Design review of a minibinder against antibiotic biosynthesis monooxygenase

The target was an antibiotic biosynthesis monooxygenase from the Terrabacteria group, possibly a single domain of it.

Target sequence: MDAEQFDALVRGFGRRQSRRQSWRGLAGVAAGATALVSSPGAHAQDATPDVSPAAATSPMETEIAWMPEWTVKSGTYEAVRGLLDEMEASARNEAGTLSYALYVSEDGQTITFYERYADEAAVLAHQATFSERFEARANDAMVCSRITVMGAPGEEIRRSISGCNPVYLTPLSGFPAR

Starting minibinder: SPSREERRARAYVLYYITRSVDSMDDADAEELLKLMKKNNVKDADKVHSLLRRYMETGDQEALDEAKEVLRQ

A model of the two together, with the target as the first chain:
Amino acid sequence: MDAEQFDALVRGFGRRQSRRQSWRGLAGVAAGATALVSSPGAHAQDATPDVSPAAATSPMETEIAWMPEWTVKSGTYEAVRGLLDEMEASARNEAGTLSYALYVSEDGQTITFYERYADEAAVLAHQATFSERFEARANDAMVCSRITVMGAPGEEIRRSISGCNPVYLTPLSGFPAR
Amino acid sequence: SPSREERRARAYVLYYITRSVDSMDDADAEELLKLMKKNNVKDADKVHSLLRRYMETGDQEALDEAKEVLRQ
């Protein structure tokens, strides 16, 4: 399916869940769930098939990259090394995850991730796994103090990271990794 | 490795079941199968069979395997 079909299905998912159950029971999922409820299908204006195909011109216009900063609550990154190793191994097997690199501050207390994703679908797939396997353990041991975002994530992703003090950056110029 | 179109379909199914598998009915499972087949998702019938097994018996290993297939 193309990016537009994917975006429509994600918006429609929120409407289906609301019809079946109480809103709160469906919205209780991890890091991104709340976005679904606030995306009414009315955004599908369109039916504006005259959207220029120029939108598919550059990886910088379709890729999403980000750098979350996680500070350990006690000790250094060594206290969470096992968790970090599991997260890296999981991300290595994800289709659409293009880069996943961990860097540690000189005092050993803050881990900055550099994550690069092919598109919004790749981010949502990663977030589904993160929320299920890692989020509770990560929040128990660390604090997400900042996330620098490169690209144009939609409302679902924006809501999922809103608790990590996001800084949104848009593409200016450049070329993809060679 | 999958096409971008197949990868997006797999991402949607993974996203859907991670949030809602315990409230899925048979019609939902068939809709996901149709979506996967329309988009040439590799092992779509295997994923569907694993989801049906989980829905009918509570076999957590079947659900975990379905998610793992969709992650790749």
């Amino acid at each position: 399916m193309d990016a537009e079909q994917f975006d429509a299905l994600v918006r429609g998912f929120g409407r289906r869940q609301s019809r079946r159950q109480s809103w709160r029971g469906l919205a209780g999922v991890a890091a991104g769930a709340t976005a679904l409820v606030s995306s009414p299908g009315a955004h599908a204006q369109d039916a504006t098939p005259d959207v220029s195909p120029a939108a598919a011109t550059s990886p910088m216009e379709t890729e999403i990259a980000w750098m979350p900063e996680w500070t350990v609550k006690s000790g250094t990154y060594e206290a969470v090394r096992g968790l970090l190793d599991e997260m890296e191994a999981s991300a290595r097997n994800e289709a659409g995850t293009l880069s996943y690199a961990l860097y540690v501050s000189e005092d050993g207390q803050t881990i900055t991730f550099y994550e690069r994703y092919a598109d919004e679908a790749a981010v949502l797939a990663h977030q589904a796994t993160f929320s299920e396997r890692f989020e509770a353990r990560a929040n128990d041991a660390m604090v997400c103090s900042r996330i620098t975002v490169m690209g144009a994530p939609g409302e679902e992703i924006r809501r999922s990271i809103s608790g990590c003090n996001p800084v949104y950056l848009t593409p200016l110029s450049g070329f993809p990794a060679r | 490795s999958p096409s971008r179109e197949e990868r997006r379909a797999r991402a949607y199914v993974l996203y859907y079941i991670t949030r809602s598998v315990d409230s899925m009915d048979d019609a939902d499972a068939e809709e996901l199968l149709k979506l996967m087949k329309k988009n040439n998702v590799k092992d779509a019938d295997k994923v569907h069979s694993l989801l049906r097994r989980y829905m009918e018996t509570g076999d957590q290993e079947a659900l975990d395997e379905a998610k793992e297939v969709l992650r790749q």

All structures here were modelled, and every effect on binding is a computed estimate that has not been tested experimentally.

The first mutant combined R71Q and Q72E at the binder's C-terminus. R71 had hydrogen-bonded to the target's T129 and A95 backbone and formed a salt bridge with its E132, while Q72 only grazed the surface. Against the starting design, which served as the baseline, the modelled interaction got much weaker. No reliable pose emerged, perhaps because glutamine cannot replace arginine's charge, though the swaps were not separated.

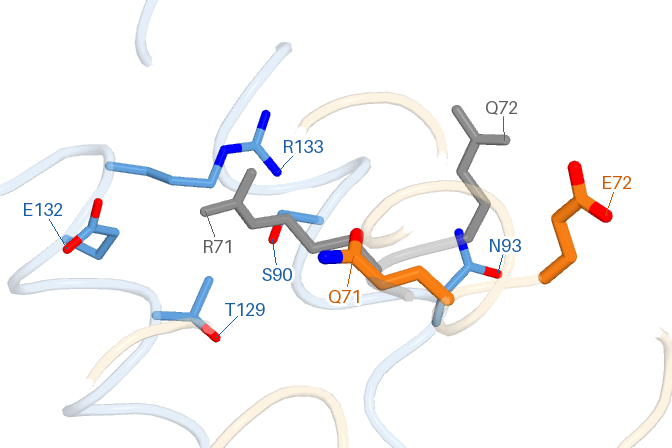
R71Q and Q72E near the target's T129, E132 and R133, with old side chains gray, new ones orange and target residues blue. These views use one predicted model apiece and draw its polar contacts as dashes; the text counts only contacts that most of the models share.

L14P replaced a leucine in the binder's helix 1 that rested on the target's A125. This mutant ranked far worse and could not be placed with confidence. Proline lacks a backbone amide hydrogen and probably disrupted the helix carrying most of the interface.

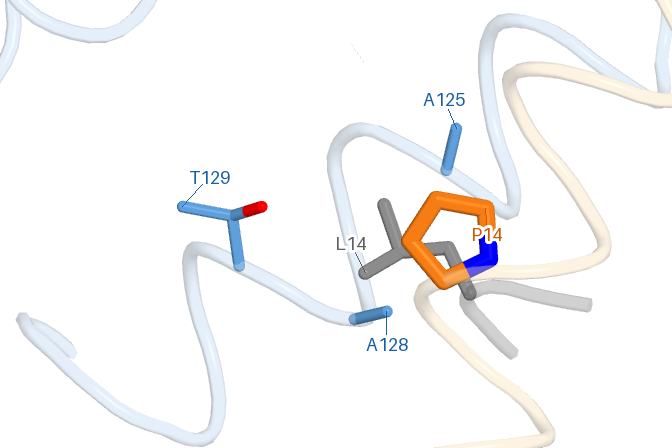
L14P laid onto the baseline pose, beside the target's A125, A128 and T129.

E6W, Y12K, R19K and S23N came together. Y12 had packed against the target's F6, L9 and V10, and R19 against its F13 while pairing with its E156; E6 and S23 made little contact. The modelled interface deteriorated sharply, leaving no dependable pose. Putting lysine against a hydrophobic patch is one plausible cause among the four swaps.

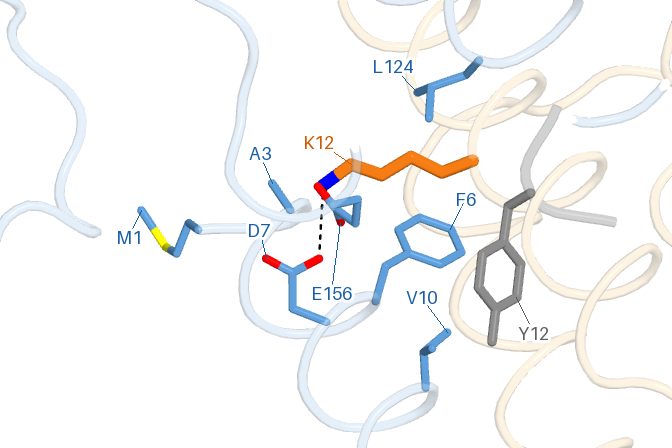
Y12K with the target's F6, V10 and L124.

A11W and R19Y altered an alanine lying against the target's A121 and the arginine paired with its E156. The pair was expected to reduce affinity, and the binder's position became uncertain. Crowding by tryptophan or loss of the salt bridge could explain this.

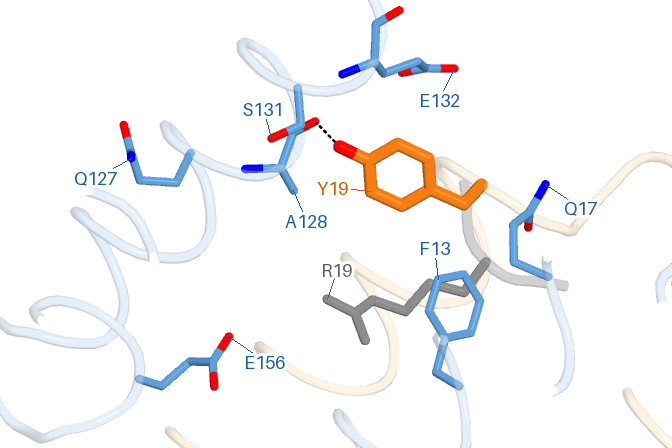
R19Y with the target's F13, S131 and E156.

The next mutant carried R7L, A11L, Y16H and N39L. On the target, R7 had paired with D119, A11 had touched A121, Y16 had leaned on F13, and N39 had hydrogen-bonded to the M1 backbone. It ranked far below the baseline, with no convincing pose. Leucine can make neither polar interaction, but no single swap could be blamed.

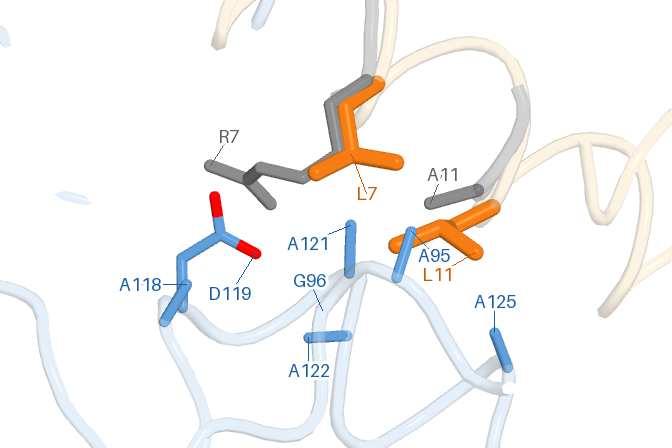
R7L and A11L near the target's G96, D119 and A121.

V13I, T18V, S20D and V69I followed. T18 had touched the target's A128, and S20 had touched its F13 and hydrogen-bonded to its Q17; neither valine made steady contact. Predicted binding weakened greatly, and the complex was poorly defined. An aspartate beside the aromatic ring may have been unfavorable, although that remained a guess.

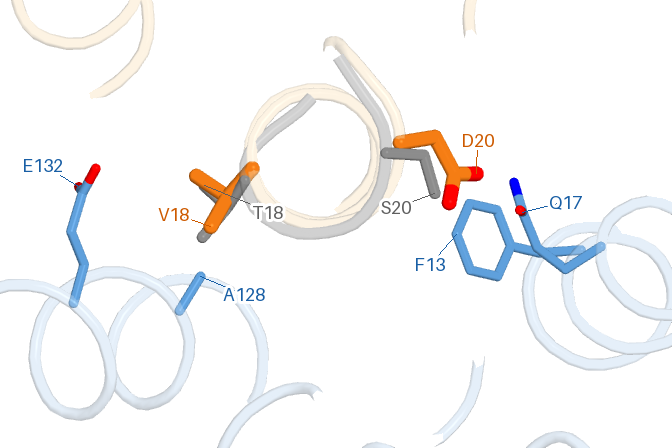
T18V and S20D laid onto the baseline pose, near the target's F13, Q17 and A128.

L35I changed a helix 2 leucine that packed against the target's M1 and L9. The ranking was essentially unchanged, and the baseline was kept. Isoleucine only brushed those residues, suggesting that a hydrophobic side chain here did not need a tight fit.

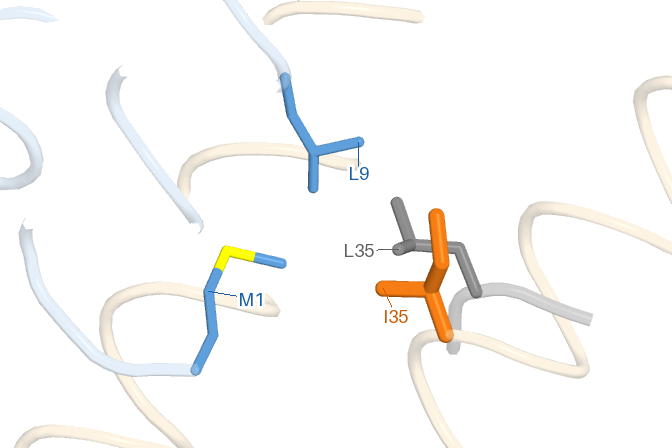
L35I beside the target's M1 and L9.

R7N and Y15N were then paired. R7 had bridged to the target's D119, while Y15 had lain against its V10 and F13 and hydrogen-bonded to its E156. A large drop in affinity was predicted, and no trustworthy pose remained. The short, neutral asparagines probably supplied neither the charge nor the broad packing surface.

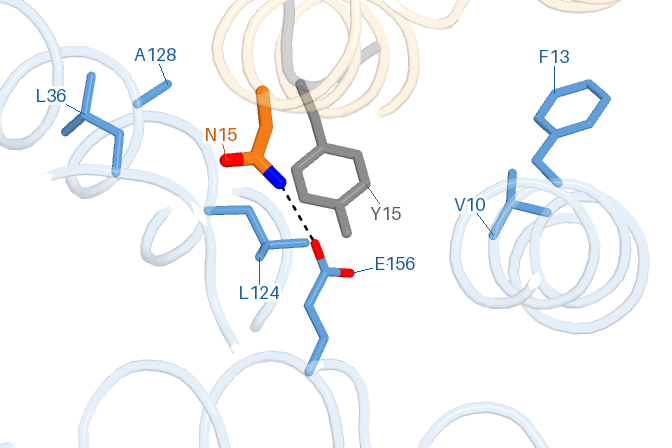
Y15N among the target's V10, F13, L124 and E156.

Y16W and K67H changed the tyrosine on the target's F13 and the helix 4 lysine paired with its E132. The modelled interaction got weaker, with the placement unresolved. Histidine is mostly neutral and would be a poor salt-bridge partner, though the larger tryptophan may also have mattered.

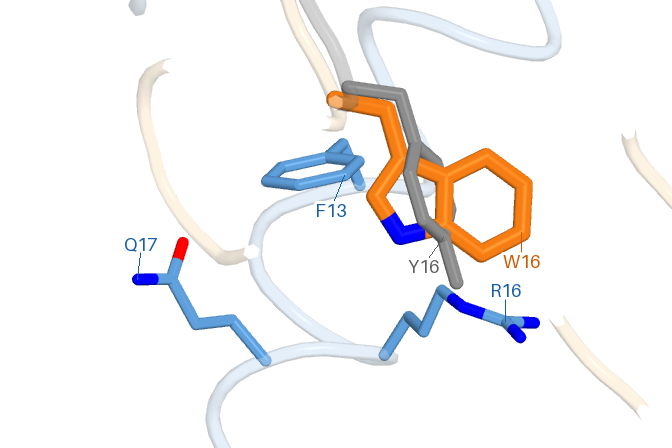
Y16W near the target's F13, R16 and Q17.

E5N and R19E replaced a glutamate touching the target's M1 and the arginine beside its E156. The result ranked much worse and lacked a settled pose. Charge reversal next to that target glutamate may have turned attraction into repulsion, but it was not tested alone.

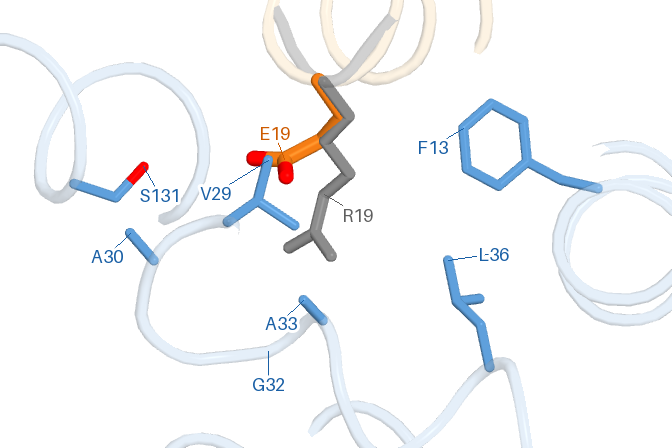
R19E laid onto the baseline pose, near the target's F13, V29 and S131.

Another mutant joined E6N, R8K, Y12F and R19N. R8 had packed against the target's N-terminal residues and A121 and paired with its D119. Y12 had covered the target's F6 patch, R19 had paired with its E156, and E6 had no steady partner. The modelled interface deteriorated severely, and no new contacts could be assigned. Even the conservative R8K and Y12F therefore could not be assumed harmless.

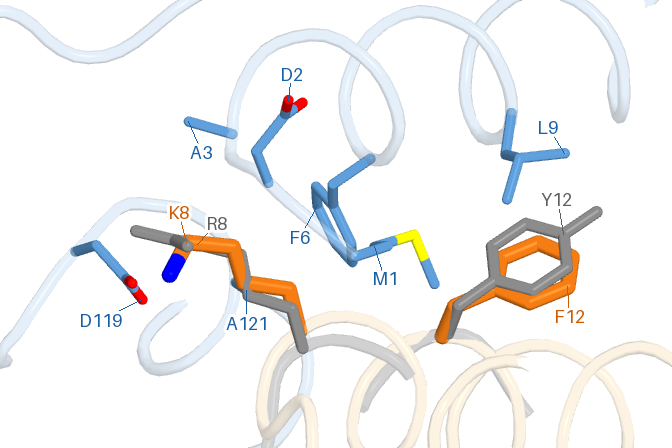
R8K and Y12F laid onto the baseline pose, near the target's F6, L9, D119 and A121.

P2Y and L35S changed a proline without steady target contact and the leucine on the target's M1 and L9. This mutant ranked worse and had no clear docking position. Since isoleucine had been tolerated at 35, the small, polar serine may have removed needed hydrophobic packing, though P2Y could have contributed.

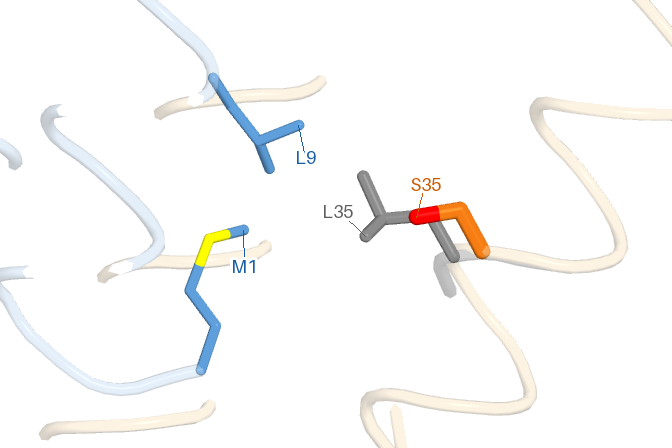
L35S laid onto the baseline pose, beside the target's M1 and L9.

Y12V, made alone, replaced the ring on the target's F6, L9 and V10. The swap was expected to reduce affinity greatly, and the pose became unreliable. Valine is hydrophobic but short and poorly suited to helices, so hydrophobicity alone was apparently insufficient.

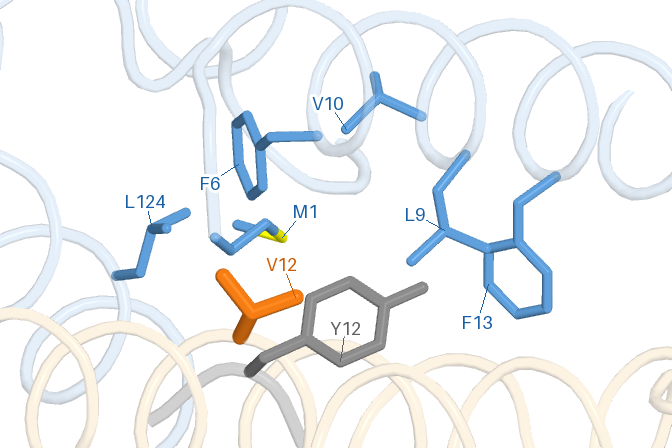
Y12V facing the target's F6, L9, V10 and L124.

K67L, also alone, replaced the lysine that packed against and paired with the target's E132. The modelled interaction weakened, and no firm pose was found. Together with the K67H mutant, this suggested that the positive charge mattered. The starting design remained the baseline.

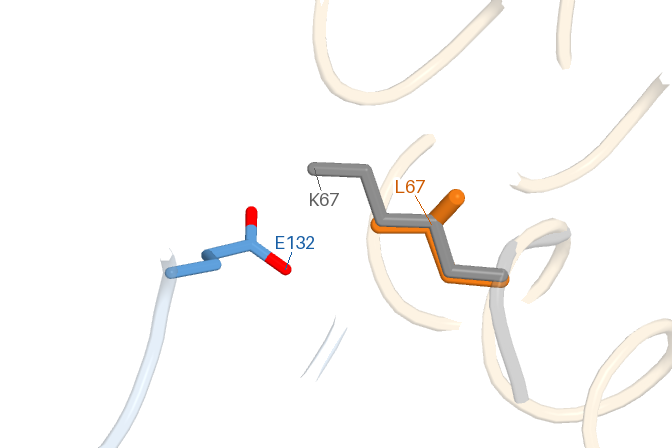
K67L laid onto the baseline pose, next to the target's E132.

A11G removed the methyl group resting on the target's A121. The modelled interface improved greatly, and this mutant became the baseline. G11 only grazed the target's A121 and A125, but the pose shifted. Binder Y12 gained packing on the target's A121 and L124, and R8 on its D119, while E5 lost the target's M1 and R8 its D2. Glycine usually costs helix stability, but here it probably let the helices settle together, consistent with the poor showing of mutants carrying tryptophan or leucine at 11.

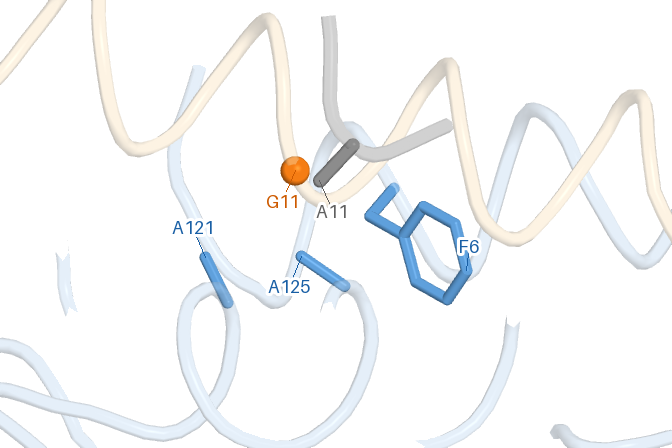
A11G facing the target's F6, A121 and A125.

R19K and K46R were applied to that baseline. In the shifted pose, R19 only skimmed the target's L26 and V29, and K46 in helix 3 had no steady target contact. The pair was expected to enhance affinity and was carried forward. K19 lightly touched the target's F13 and S131, R46 still had no partner, and binder Y15 gained packing on the target's Q127. These small changes did not clearly explain the gain. R19K had earlier appeared in a much weaker-ranking mutant, but with different companions and without G11.

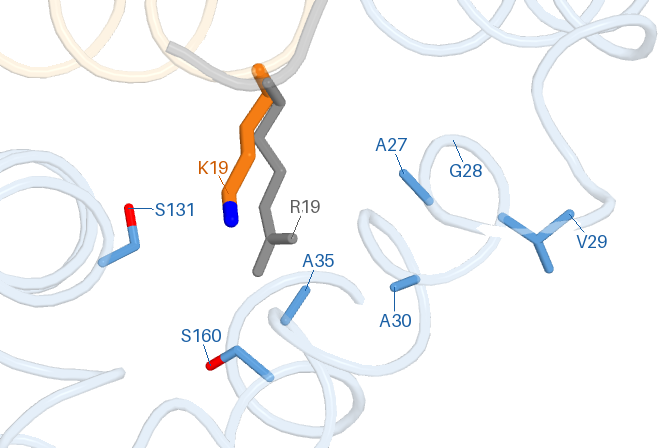
R19K near the target's V29, A30 and S131.

P2I, R4E, T18V and S20N came next. P2 had no steady contact, while R4 paired with the target's D119, T18 touched its A128 and S20 touched its F13. The modelled interaction got stronger, making this the new baseline. V18 reached the target's E132 as well as A128, N20 kept the F13 contact, and I2 remained free. An unfavorable approach of binder D64 to the target's E132 disappeared, although E4 now placed a like charge near its D119. Extra packing and the relieved repulsion may have outweighed that cost. No swap earned individual credit, and T18V had also been in an earlier mutant that ranked far worse.

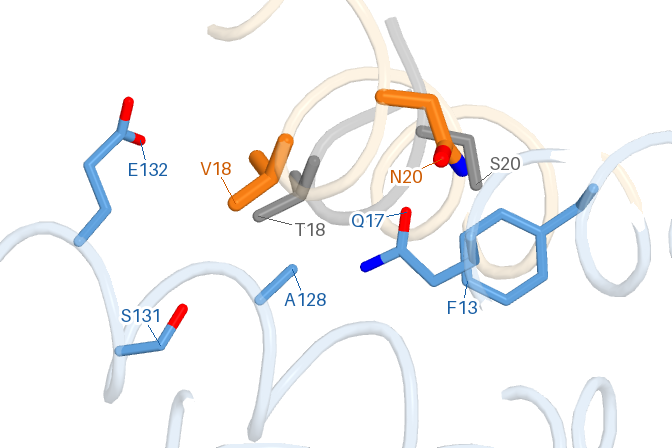
T18V and S20N near the target's F13, A128 and E132.

Y15R replaced a tyrosine that now packed against the target's L124, Q127, A128 and E156 and hydrogen-bonded to that glutamate. It ranked worse and was not kept. R15 formed salt bridges with the target's D7 and E156, but left its Q127 and A128. The pose shifted, and binder Y16 lost the target's L9 and F13. The added charge pairs apparently did not repay the lost aromatic packing.

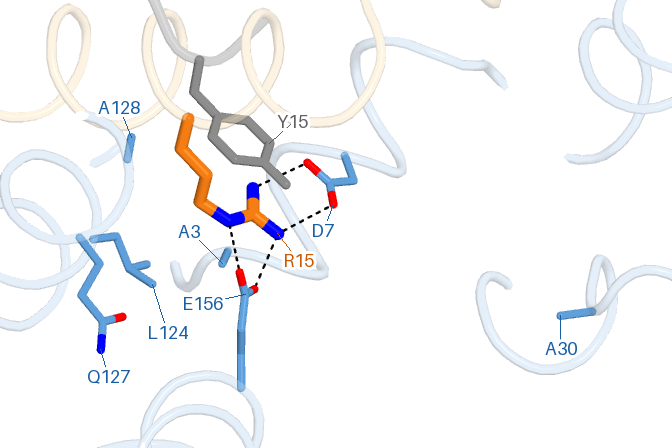
Y15R among the target's D7, L124, Q127 and E156.

The best design overall carried P2I, R4E, A11G, T18V, R19K, S20N and K46R. It ranked far better than the start and had a confidently predicted interface.

Final minibinder: SISEEERRARGYVLYYIVKNVDSMDDADAEELLKLMKKNNVKDADRVHSLLRRYMETGDQEALDEAKEVLRQ

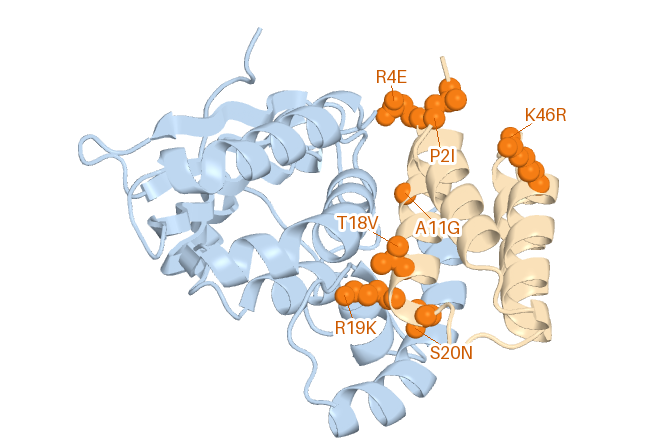
The final complex, with the target pale blue, the binder pale orange and side chains that differ from the start as orange spheres.

The predictions favored an intact helix 1 with glycine at 11, opposite the target's A121 and A125, and tyrosines nearby. Y12 covered the target's M1, F6, A121 and L124, Y15 its L124, Q127, A128 and E156, and Y16 its L9 and F13. Hydrophobic L14 and V18 lay along the target's A125 and A128, while leucine or isoleucine suited position 35, by its M1 and L9.

Around that core, the models favored positive side chains facing target acids, with R7 and R8 at D119, and K67 and R71 at E132. Binder D28 and E68 paired with the target's R16 and R133, and K19 and N39 hydrogen-bonded to its backbone at V29 and M1. Of these polar positions, only 67 was tested alone. The predictions argued against proline at 14, valine at 12, loss of charge at 67 and trading the ring at 15 for salt bridges. Less directly, they also disfavored bulk at 11 and a small polar residue at 35.